Side-chain swaps in a minibinder against a DUF4145 protein

The target is a DUF4145 domain-containing protein from Streptomyces.

Target sequence: MTGTTLEVHVRALCVKHSVDIALPNGSPKKADTMNADLKKAGVYDGLRQKQITAWMDLRNKAAHGDYAEYDKAQVRLFIDGVRDFMVKYPA

Starting binder sequence: SSRIEQIKNEVIQKLEDIADEAKQKYSGEAAKAIQIFADVALETVEEQYQDIEKSGLSEEEKEKLLAKATEFLVNLLEEFIEAIEAGS

A model of the two together, with the target as the first chain:
Amino acid sequence: MTGTTLEVHVRALCVKHSVDIALPNGSPKKADTMNADLKKAGVYDGLRQKQITAWMDLRNKAAHGDYAEYDKAQVRLFIDGVRDFMVKYPA
Amino acid sequence: SSRIEQIKNEVIQKLEDIADEAKQKYSGEAAKAIQIFADVALETVEEQYQDIEKSGLSEEEKEKLLAKATEFLVNLLEEFIEAIEAGS
């Protein structure tokens, strides 16, 4: 799976804050691992980590045919939330 | 300002085209979700255009800001459609 806008930004934050983007065996870290590592490094707190997880999960629900959460309010919160995250935590 | 209005109109057309093409492949809940996402993206483009147009920024700064904001929206819509494709 190619990197989404959110995943690319999370990876860029790792590079900026000297958080490894590869596992010890050289394999690239998954997005959820990088998200957790940024929280552990103190780049952002646990609430932010949970928000990012939820945004990634919204996309994953579409990939499994689950559209129950897709209404204008939820899509607006997703778009605005991701933009606000990227503005407040620039890479 | 006619230049940033042109950028807005081009992005609106692009978002509409992306959504219309995807809805040719999908029906029911997936097609509805695509249209909801596209509708919010279209509304966001208009809101960003209005905010940028009324700003005190130079025309060059306005153009760059609008292009960046709209590229973000196009990318998110495309990523959403790609997710639907992966699950179908």
């Amino acid at each position: 799976m190619t990197g989404t806008t959110l995943e690319v930004h999370v990876r860029a934050l790792c590079v900026k804050h000297s958080v490894d983007i590869a596992l010890p065996n050289g394999s690239p870290k998954k997005a959820d691992t990088m998200n957790a590592d940024l929280k552990k490094a103190g780049v952002y707190d646990g609430l932010r980590q949970k928000q990012i997880t939820a945004w990634m999960d919204l996309r994953n629900k579409a990939a499994h045919g689950d559209y129950a959460e897709y209404d204008k309010a939820q899509v607006r919160l997703f778009i605005d939330g991701v933009r606000d995250f990227m503005v407040k935590y620039p890479a | 300002s006619s230049r940033i209005e042109q950028i807005k109109n081009e992005v609106i057309q692009k978002l509409e085209d992306i959504a219309d093409e995807a809805k040719q492949k999908y029906s029911g809940e997936a097609a509805k979700a695509i249209q909801i996402f596209a509708d919010v993206a279209l509304e966001t483009v208009e809101e960003q255009y209005q905010d940028i147009e009324k700003s005190g920024l130079s025309e060059e700064e306005k153009e760059k800001l609008l292009a960046k904001a709209t590229e973000f929206l196009v990318n998110l819509l495309e990523e959403f459609i790609e997710a639907i494709e992966a699950g179908s």

All structures and binding outcomes here are predicted from computer models of the complex, and none is measured.

The first variant makes the binder swaps A30M, F37L and E79H. In the starting design, the initial parent, A30 rests on target Y67, F37 lies against target V75, F78 and I79, and E79 hydrogen bonds to target T5. The predicted loss is large. The variant has no reliably modeled position on the target, so no particular swap can be blamed.

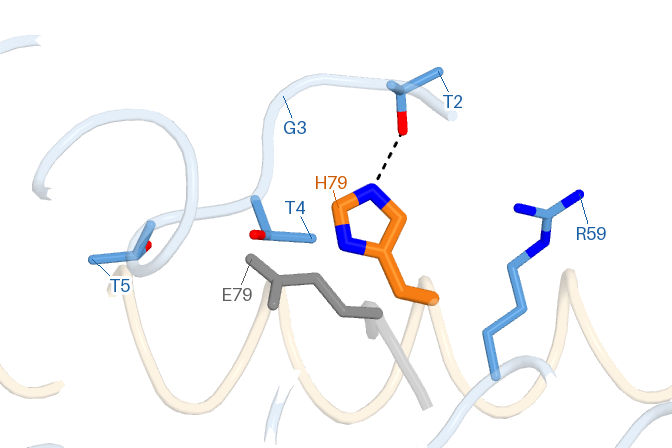
Binder swap E79H near target T4, T5 and R59, with the old side chain gray, the new one orange and target residues blue. These views use one predicted model apiece and draw its polar contacts as dashes; the text goes by what most predictions agree on, which may be fewer bonds.

E29K, F37I and F72I come next. Binder E29 touches target Y67, F37 covers the nonpolar patch around target V75, and F72, in helix 3, meets target T5, V82, R83 and M86. This variant is expected to be a much weaker binder. K29 still reaches Y67, but I37 meets only target Y70 and V75, and I72 only M86. Isoleucine probably cannot span the surface that the rings cover.

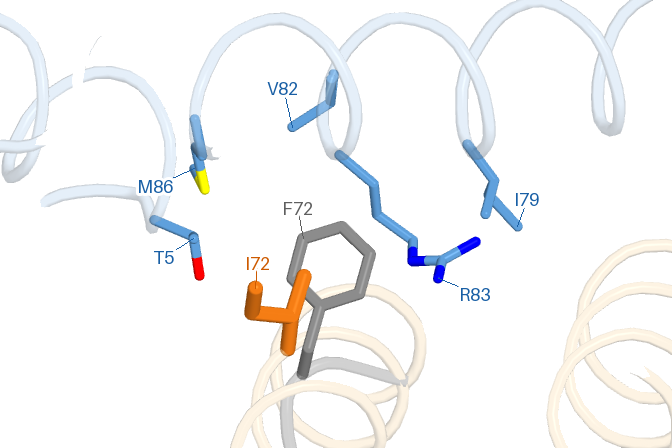
F72I with target T5, I79, V82, R83 and M86.

Another variant combines D39E, Q48W and L73Q. In helix 2, D39 and Q48 graze target K72 and R83 respectively, while L73 in helix 3 contacts target I79. The combination is predicted to be deleterious. E39 gains a salt bridge to K72 and W48 lies over I79 and R83, but binder E43 loses its bridge to target R76. Placing polar Q73 against nonpolar I79 may outweigh the additions.

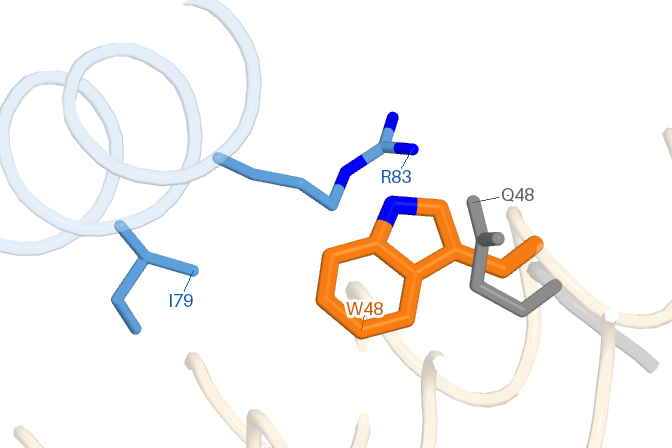
Q48W with target I79 and R83.

E43Q, L73K and F80L alter the binder's salt bridges to target K72 and R76, its contact with target I79, and the ring against target A62 and Y70, respectively. They are predicted to destabilize the complex greatly. Q43 has no lasting partner, K73 only brushes I79, and L80 keeps Y70 without A62. Lost charge pairing and thinner nonpolar packing could both contribute.

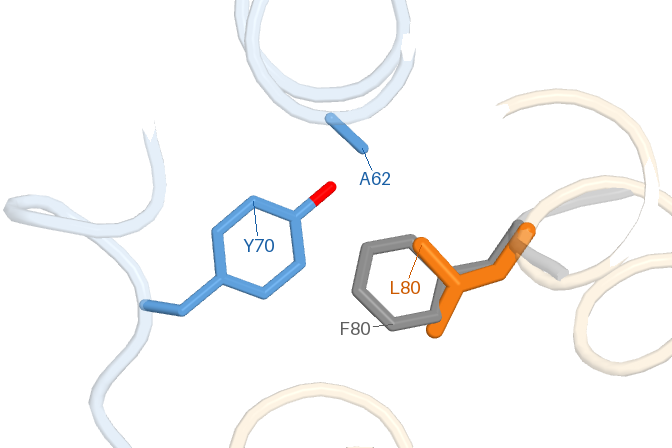
F80L with target A62 and Y70.

With E29M, A33E and F37V, the changes fall on E29 beside target Y67, A33 against target Y67 and Y70, and F37 on its nonpolar patch. A much weaker binder is expected. M29 adds target A68 and E33 still meets both tyrosines, but V37 retains only target V75. Binder L76 also loses target F78. Valine likely leaves a gap, and a charge may be poorly accommodated against the tyrosines.

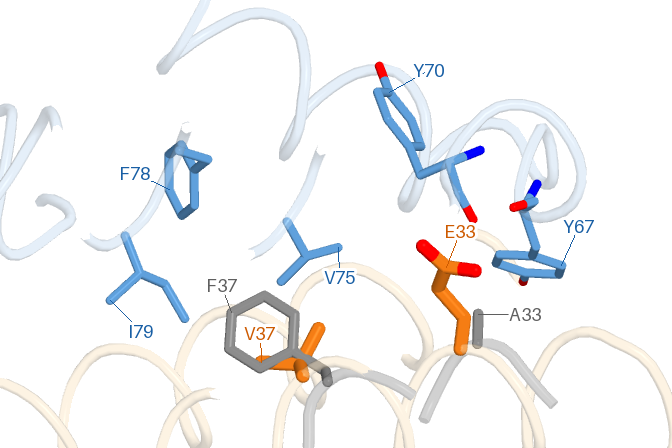
A33E and F37V with target Y67, Y70, V75, F78 and I79.

The swaps F37M, F80H and A83L replace the rings facing target V75 and Y70, along with an alanine beside target R59. The prediction is a large loss. M37 preserves the partners of F37, L83 stays on R59, and H80 hydrogen bonds to Y70. However, H80 lacks target A62 and binder L76 loses target I79. A hydrogen bond may be poor compensation for a snug nonpolar fit.

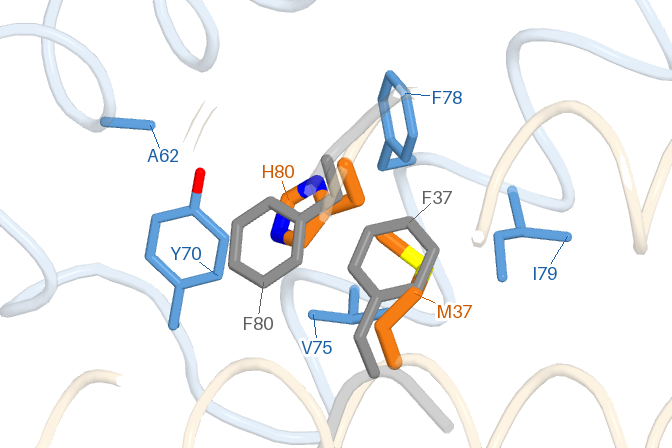
F37M and F80H with target A62, Y70, V75, F78 and I79.

In the variant A30V, I36L and Q48M, the replaced residues are A30 on target Y67, I36 against target D71 and K72, and Q48 at the fringe of target R83. The set is predicted to be strongly deleterious. L36 adds target Y70 and V75, and M48 settles against R83, yet binder E29 loses Y67 and A33 loses Y70. V30 stays on Y67, where its extra bulk may displace its neighbors.

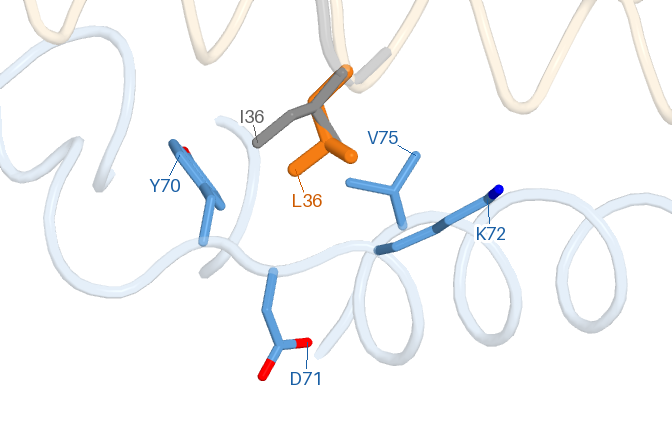
I36L with target Y70, D71, K72 and V75.

T44E, D51E and I84V are tried together. T44 in helix 2 skims target R76 and R83, D51 has no regular partner, and I84 in helix 3 touches target Y67. This variant is expected to be a stronger binder and becomes the parent. E44 forms salt bridges with both arginines, despite the like charge of target D80 nearby, while E51 remains free. V84 keeps Y67, and binder G87 gains a backbone hydrogen bond to target A63. The bridges or a closer seating of helix 3 could explain the gain.

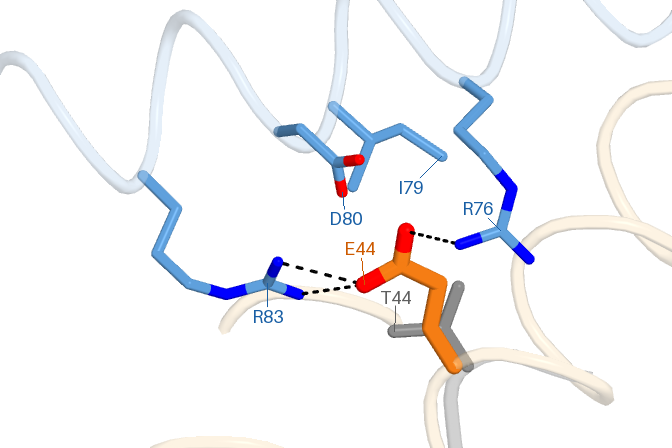
T44E with target R76, I79, D80 and R83.

On this parent, E47R, F80K and V84A change a salt bridge to target R76, the ring on target A62 and Y70, and the contact with target Y67. The result is a large predicted loss. R47 sits near the like charge of target R83, K80 keeps only Y70, and A84 scarcely reaches Y67. Repulsion and reduced nonpolar contact are both plausible causes.

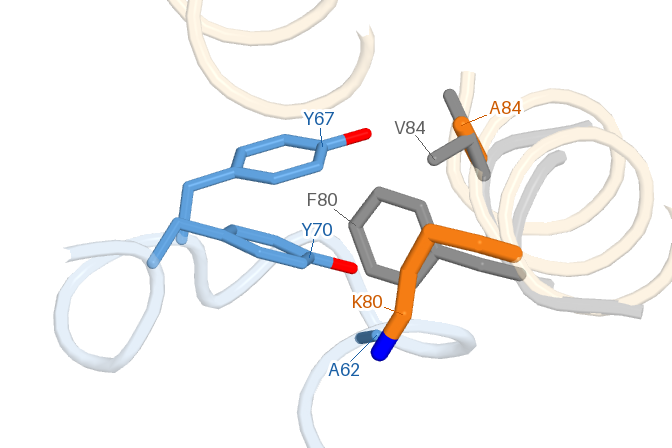
F80K and V84A with target A62, Y67 and Y70.

The next swaps are E29R, E47Q and V84S. Binder E29 and V84 both touch target Y67, and E47 pairs with target R76. The complex is predicted to be greatly destabilized. R29 adds a hydrogen bond to Y67 involving the backbone, but Q47 makes no lasting contact and S84 leaves Y67, merely grazing target A63. As with alanine, position 84 may now be too small to cover the tyrosine.

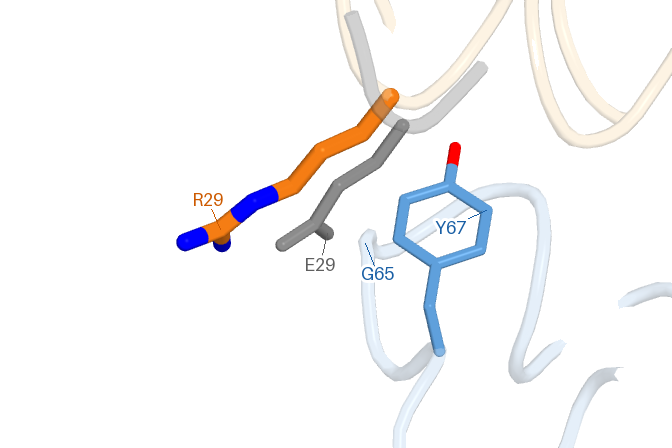
E29R with target G65 and Y67.

F72Y, F80R and A86Q all lie in helix 3, where F72 meets target T5, V82, R83 and M86, F80 meets target A62 and Y70, and A86 skirts target A63. The variant is expected to bind far more weakly. Y72 loses T5 and M86, R80 trades A62 for target F78, and Q86 stays peripheral. Adding polarity at both phenylalanine sites probably suits their largely nonpolar surroundings poorly.

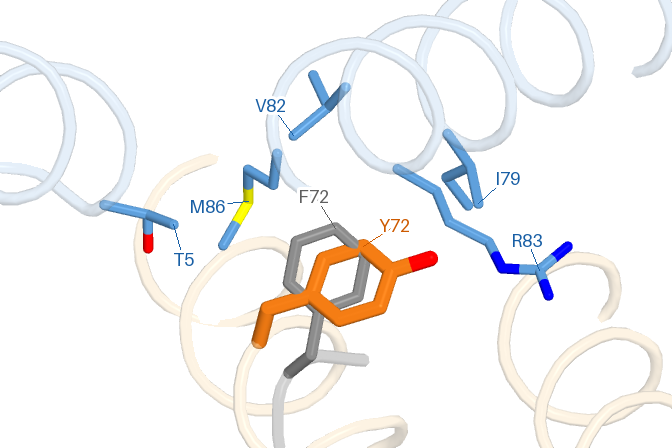
F72Y with target T5, I79, V82, R83 and M86.

F37V returns alongside E47D and A83Y. In the parent, F37 covers target V75, F78 and I79, E47 bridges to target R76, and A83 adjoins target R59. These swaps are predicted to be highly deleterious. D47 keeps the bridge and Y83 extends to target M1, T4 and A63, but V37 again holds only V75. Broader contact at the edge apparently does not make up for a gap in the center.

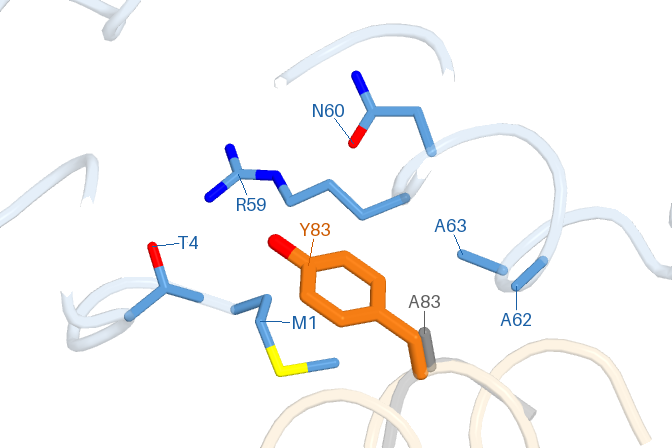
A83Y with target M1, T4, R59, N60, A62 and A63.

Helix 3 next receives A69E, L77F and E79D. Neither A69 nor L77 has a consistent target partner, while E79 touches target T4 and hydrogen bonds to T5. The swaps are predicted to stabilize the complex, and all are carried into the new parent. E69 forms a salt bridge with target R83, and D79 preserves the T4 and T5 interactions, although binder F72 loses T5. F77 makes no regular target contact. The bridge may help, but so may the shorter acid or altered packing within the binder.

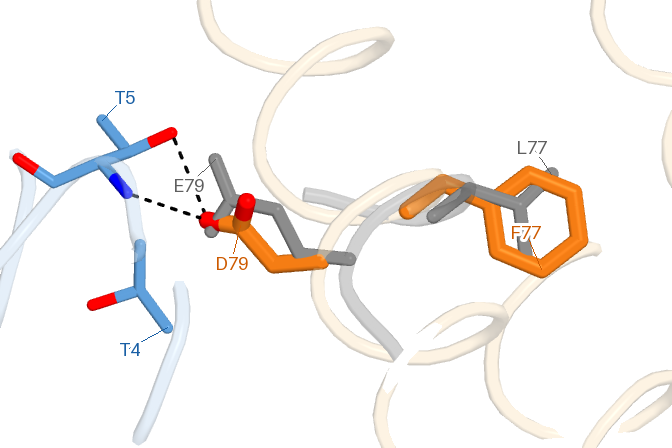
E79D and L77F with target T4 and T5.

F37L, L73Y and A83M follow. F37 occupies its usual patch, L73 now only grazes target I79 and R83, and A83 nestles against target R59, A62 and A63. A large loss is predicted. Y73 contacts I79 and hydrogen bonds to R83, but L37 misses target F78 and M83 keeps only A63. Leucine may underfill its site while methionine crowds a space suited to alanine.

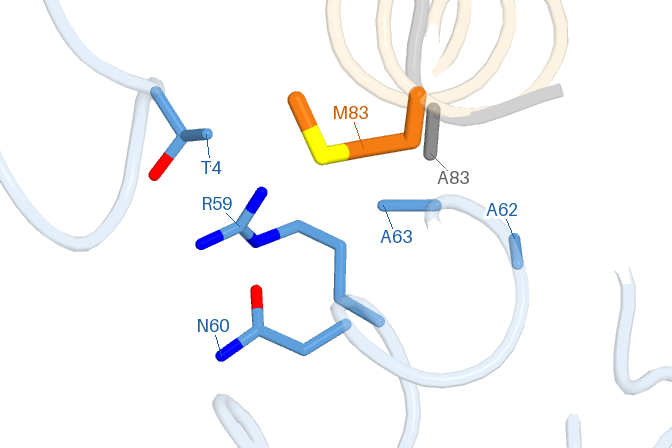
A83M with target T4, R59, N60, A62 and A63.

Another variant carries I36Y, E47D and E69D. I36 lies against target D71 and K72, and E47 and E69 bridge to target R76 and R83 respectively. The combination is predicted to be neutral, and the parent is retained. Y36 adds target Y70, while both shortened acids lose their partners. Either the ring offsets those losses or these bridges contribute little.

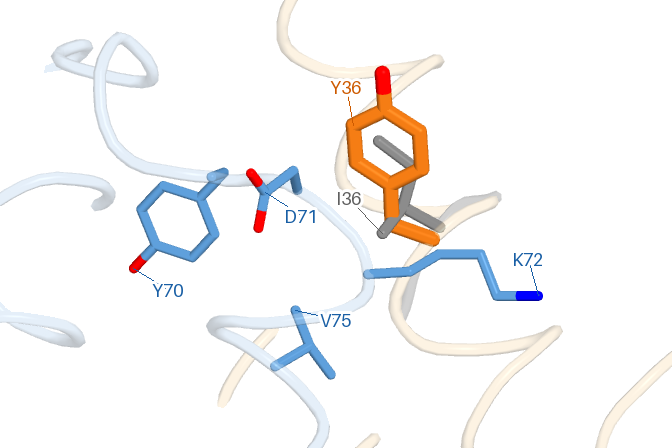
I36Y with target Y70, D71, K72 and V75.

S27P, E44K and E63A change a loop serine and a helix 3 glutamate, both without regular target contacts, as well as E44, which bridges to target R76 and R83. No real change in binding is expected, so the parent stays. P27 and A63 of the binder remain unengaged, while K44 pairs with target D80 despite the nearby positive R76. This mixed-charge patch seems able to accept either sign.

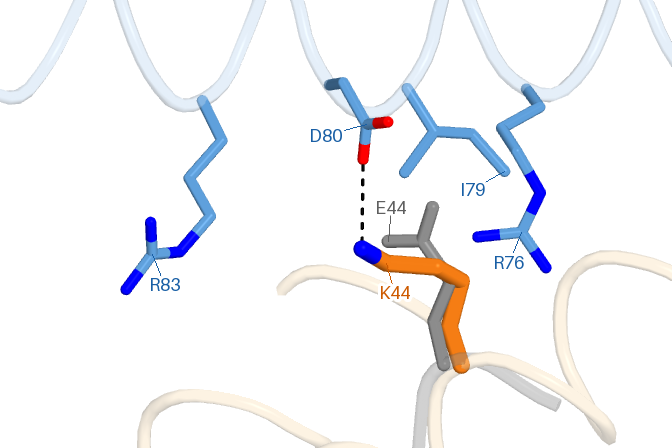
E44K with target R76, I79, D80 and R83.

With E43D, F72Q and A83G, the swaps affect the bridges to target K72 and R76, the ring on target V82, R83 and M86, and the methyl against target R59, A62 and A63. A weaker binder is expected. D43 has no stable partner, Q72 keeps only M86, and G83 hardly meets its neighbors. Binder D79 gains a hydrogen bond to R59 involving the backbone, but this probably cannot offset the lost side-chain contact.

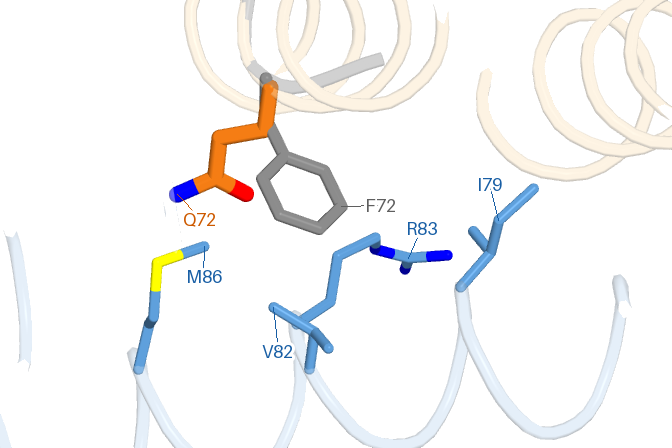
F72Q with target I79, V82, R83 and M86.

E29S, A30W and F72Y replace E29 and A30, both on target Y67, and F72 on target V82, R83 and M86. The variant is predicted to be deleterious. S29 keeps Y67, but W30 lies against target A62 and A63 instead. Y72 gains target T5 and hydrogen bonds to the target backbone at I79 and to R83, yet again loses M86. The surrendered packing may matter more than the added bonds.

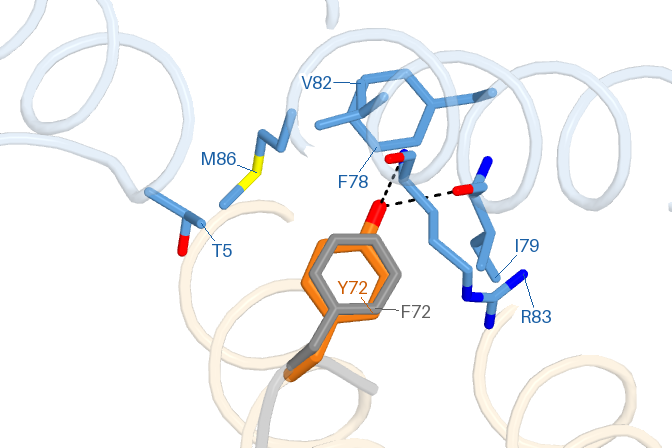
F72Y with target T5, F78, I79, V82, R83 and M86.

The best design overall therefore carries T44E, D51E, A69E, L77F, E79D and I84V. It is expected to be a much stronger binder than the start, and its interface is modeled with confidence.

Final binder sequence: SSRIEQIKNEVIQKLEDIADEAKQKYSGEAAKAIQIFADVALEEVEEQYQEIEKSGLSEEEKEKLLAKETEFLVNLFEDFIEAVEAGS

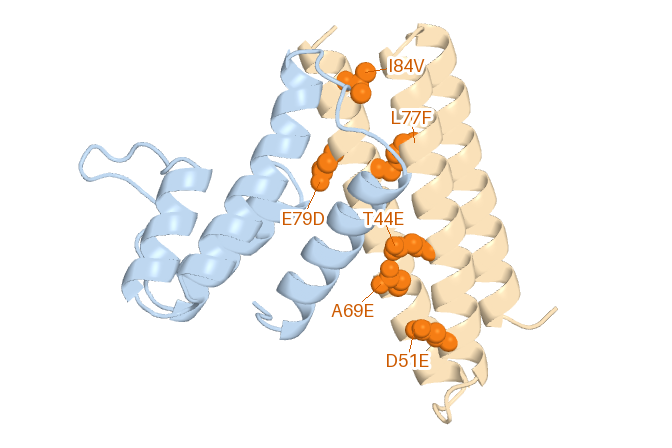
The whole final complex, with the target pale blue, the binder pale orange and side chains that differ from the start as orange spheres.

Because swaps always come in groups, preferences at single positions remain inferences. The predictions favor a nonpolar center built on binder F37 against target V75, F78 and I79, F72 against target V82, R83 and M86, and F80 against target A62, Y67 and Y70. Every variant replacing one of these rings is a predicted loss. Binder V40 and L76, never varied, complete the cover of target I79. Small residues are favored at binder 30, 33 and 83, with valine at 84 against target Y67.

Around this center, the predictions favor glutamate at binder 43 for target K72 and R76, and aspartate at 79 for target T4 and T5. Glutamates at 44, 47 and 69 complement target R76 and R83, although 44 appears to tolerate lysine and the other bridges may be dispensable. The changes to avoid are smaller or more polar residues at the phenylalanine sites, bulk at the close-fitting alanines, and new peripheral contacts bought at the expense of central packing.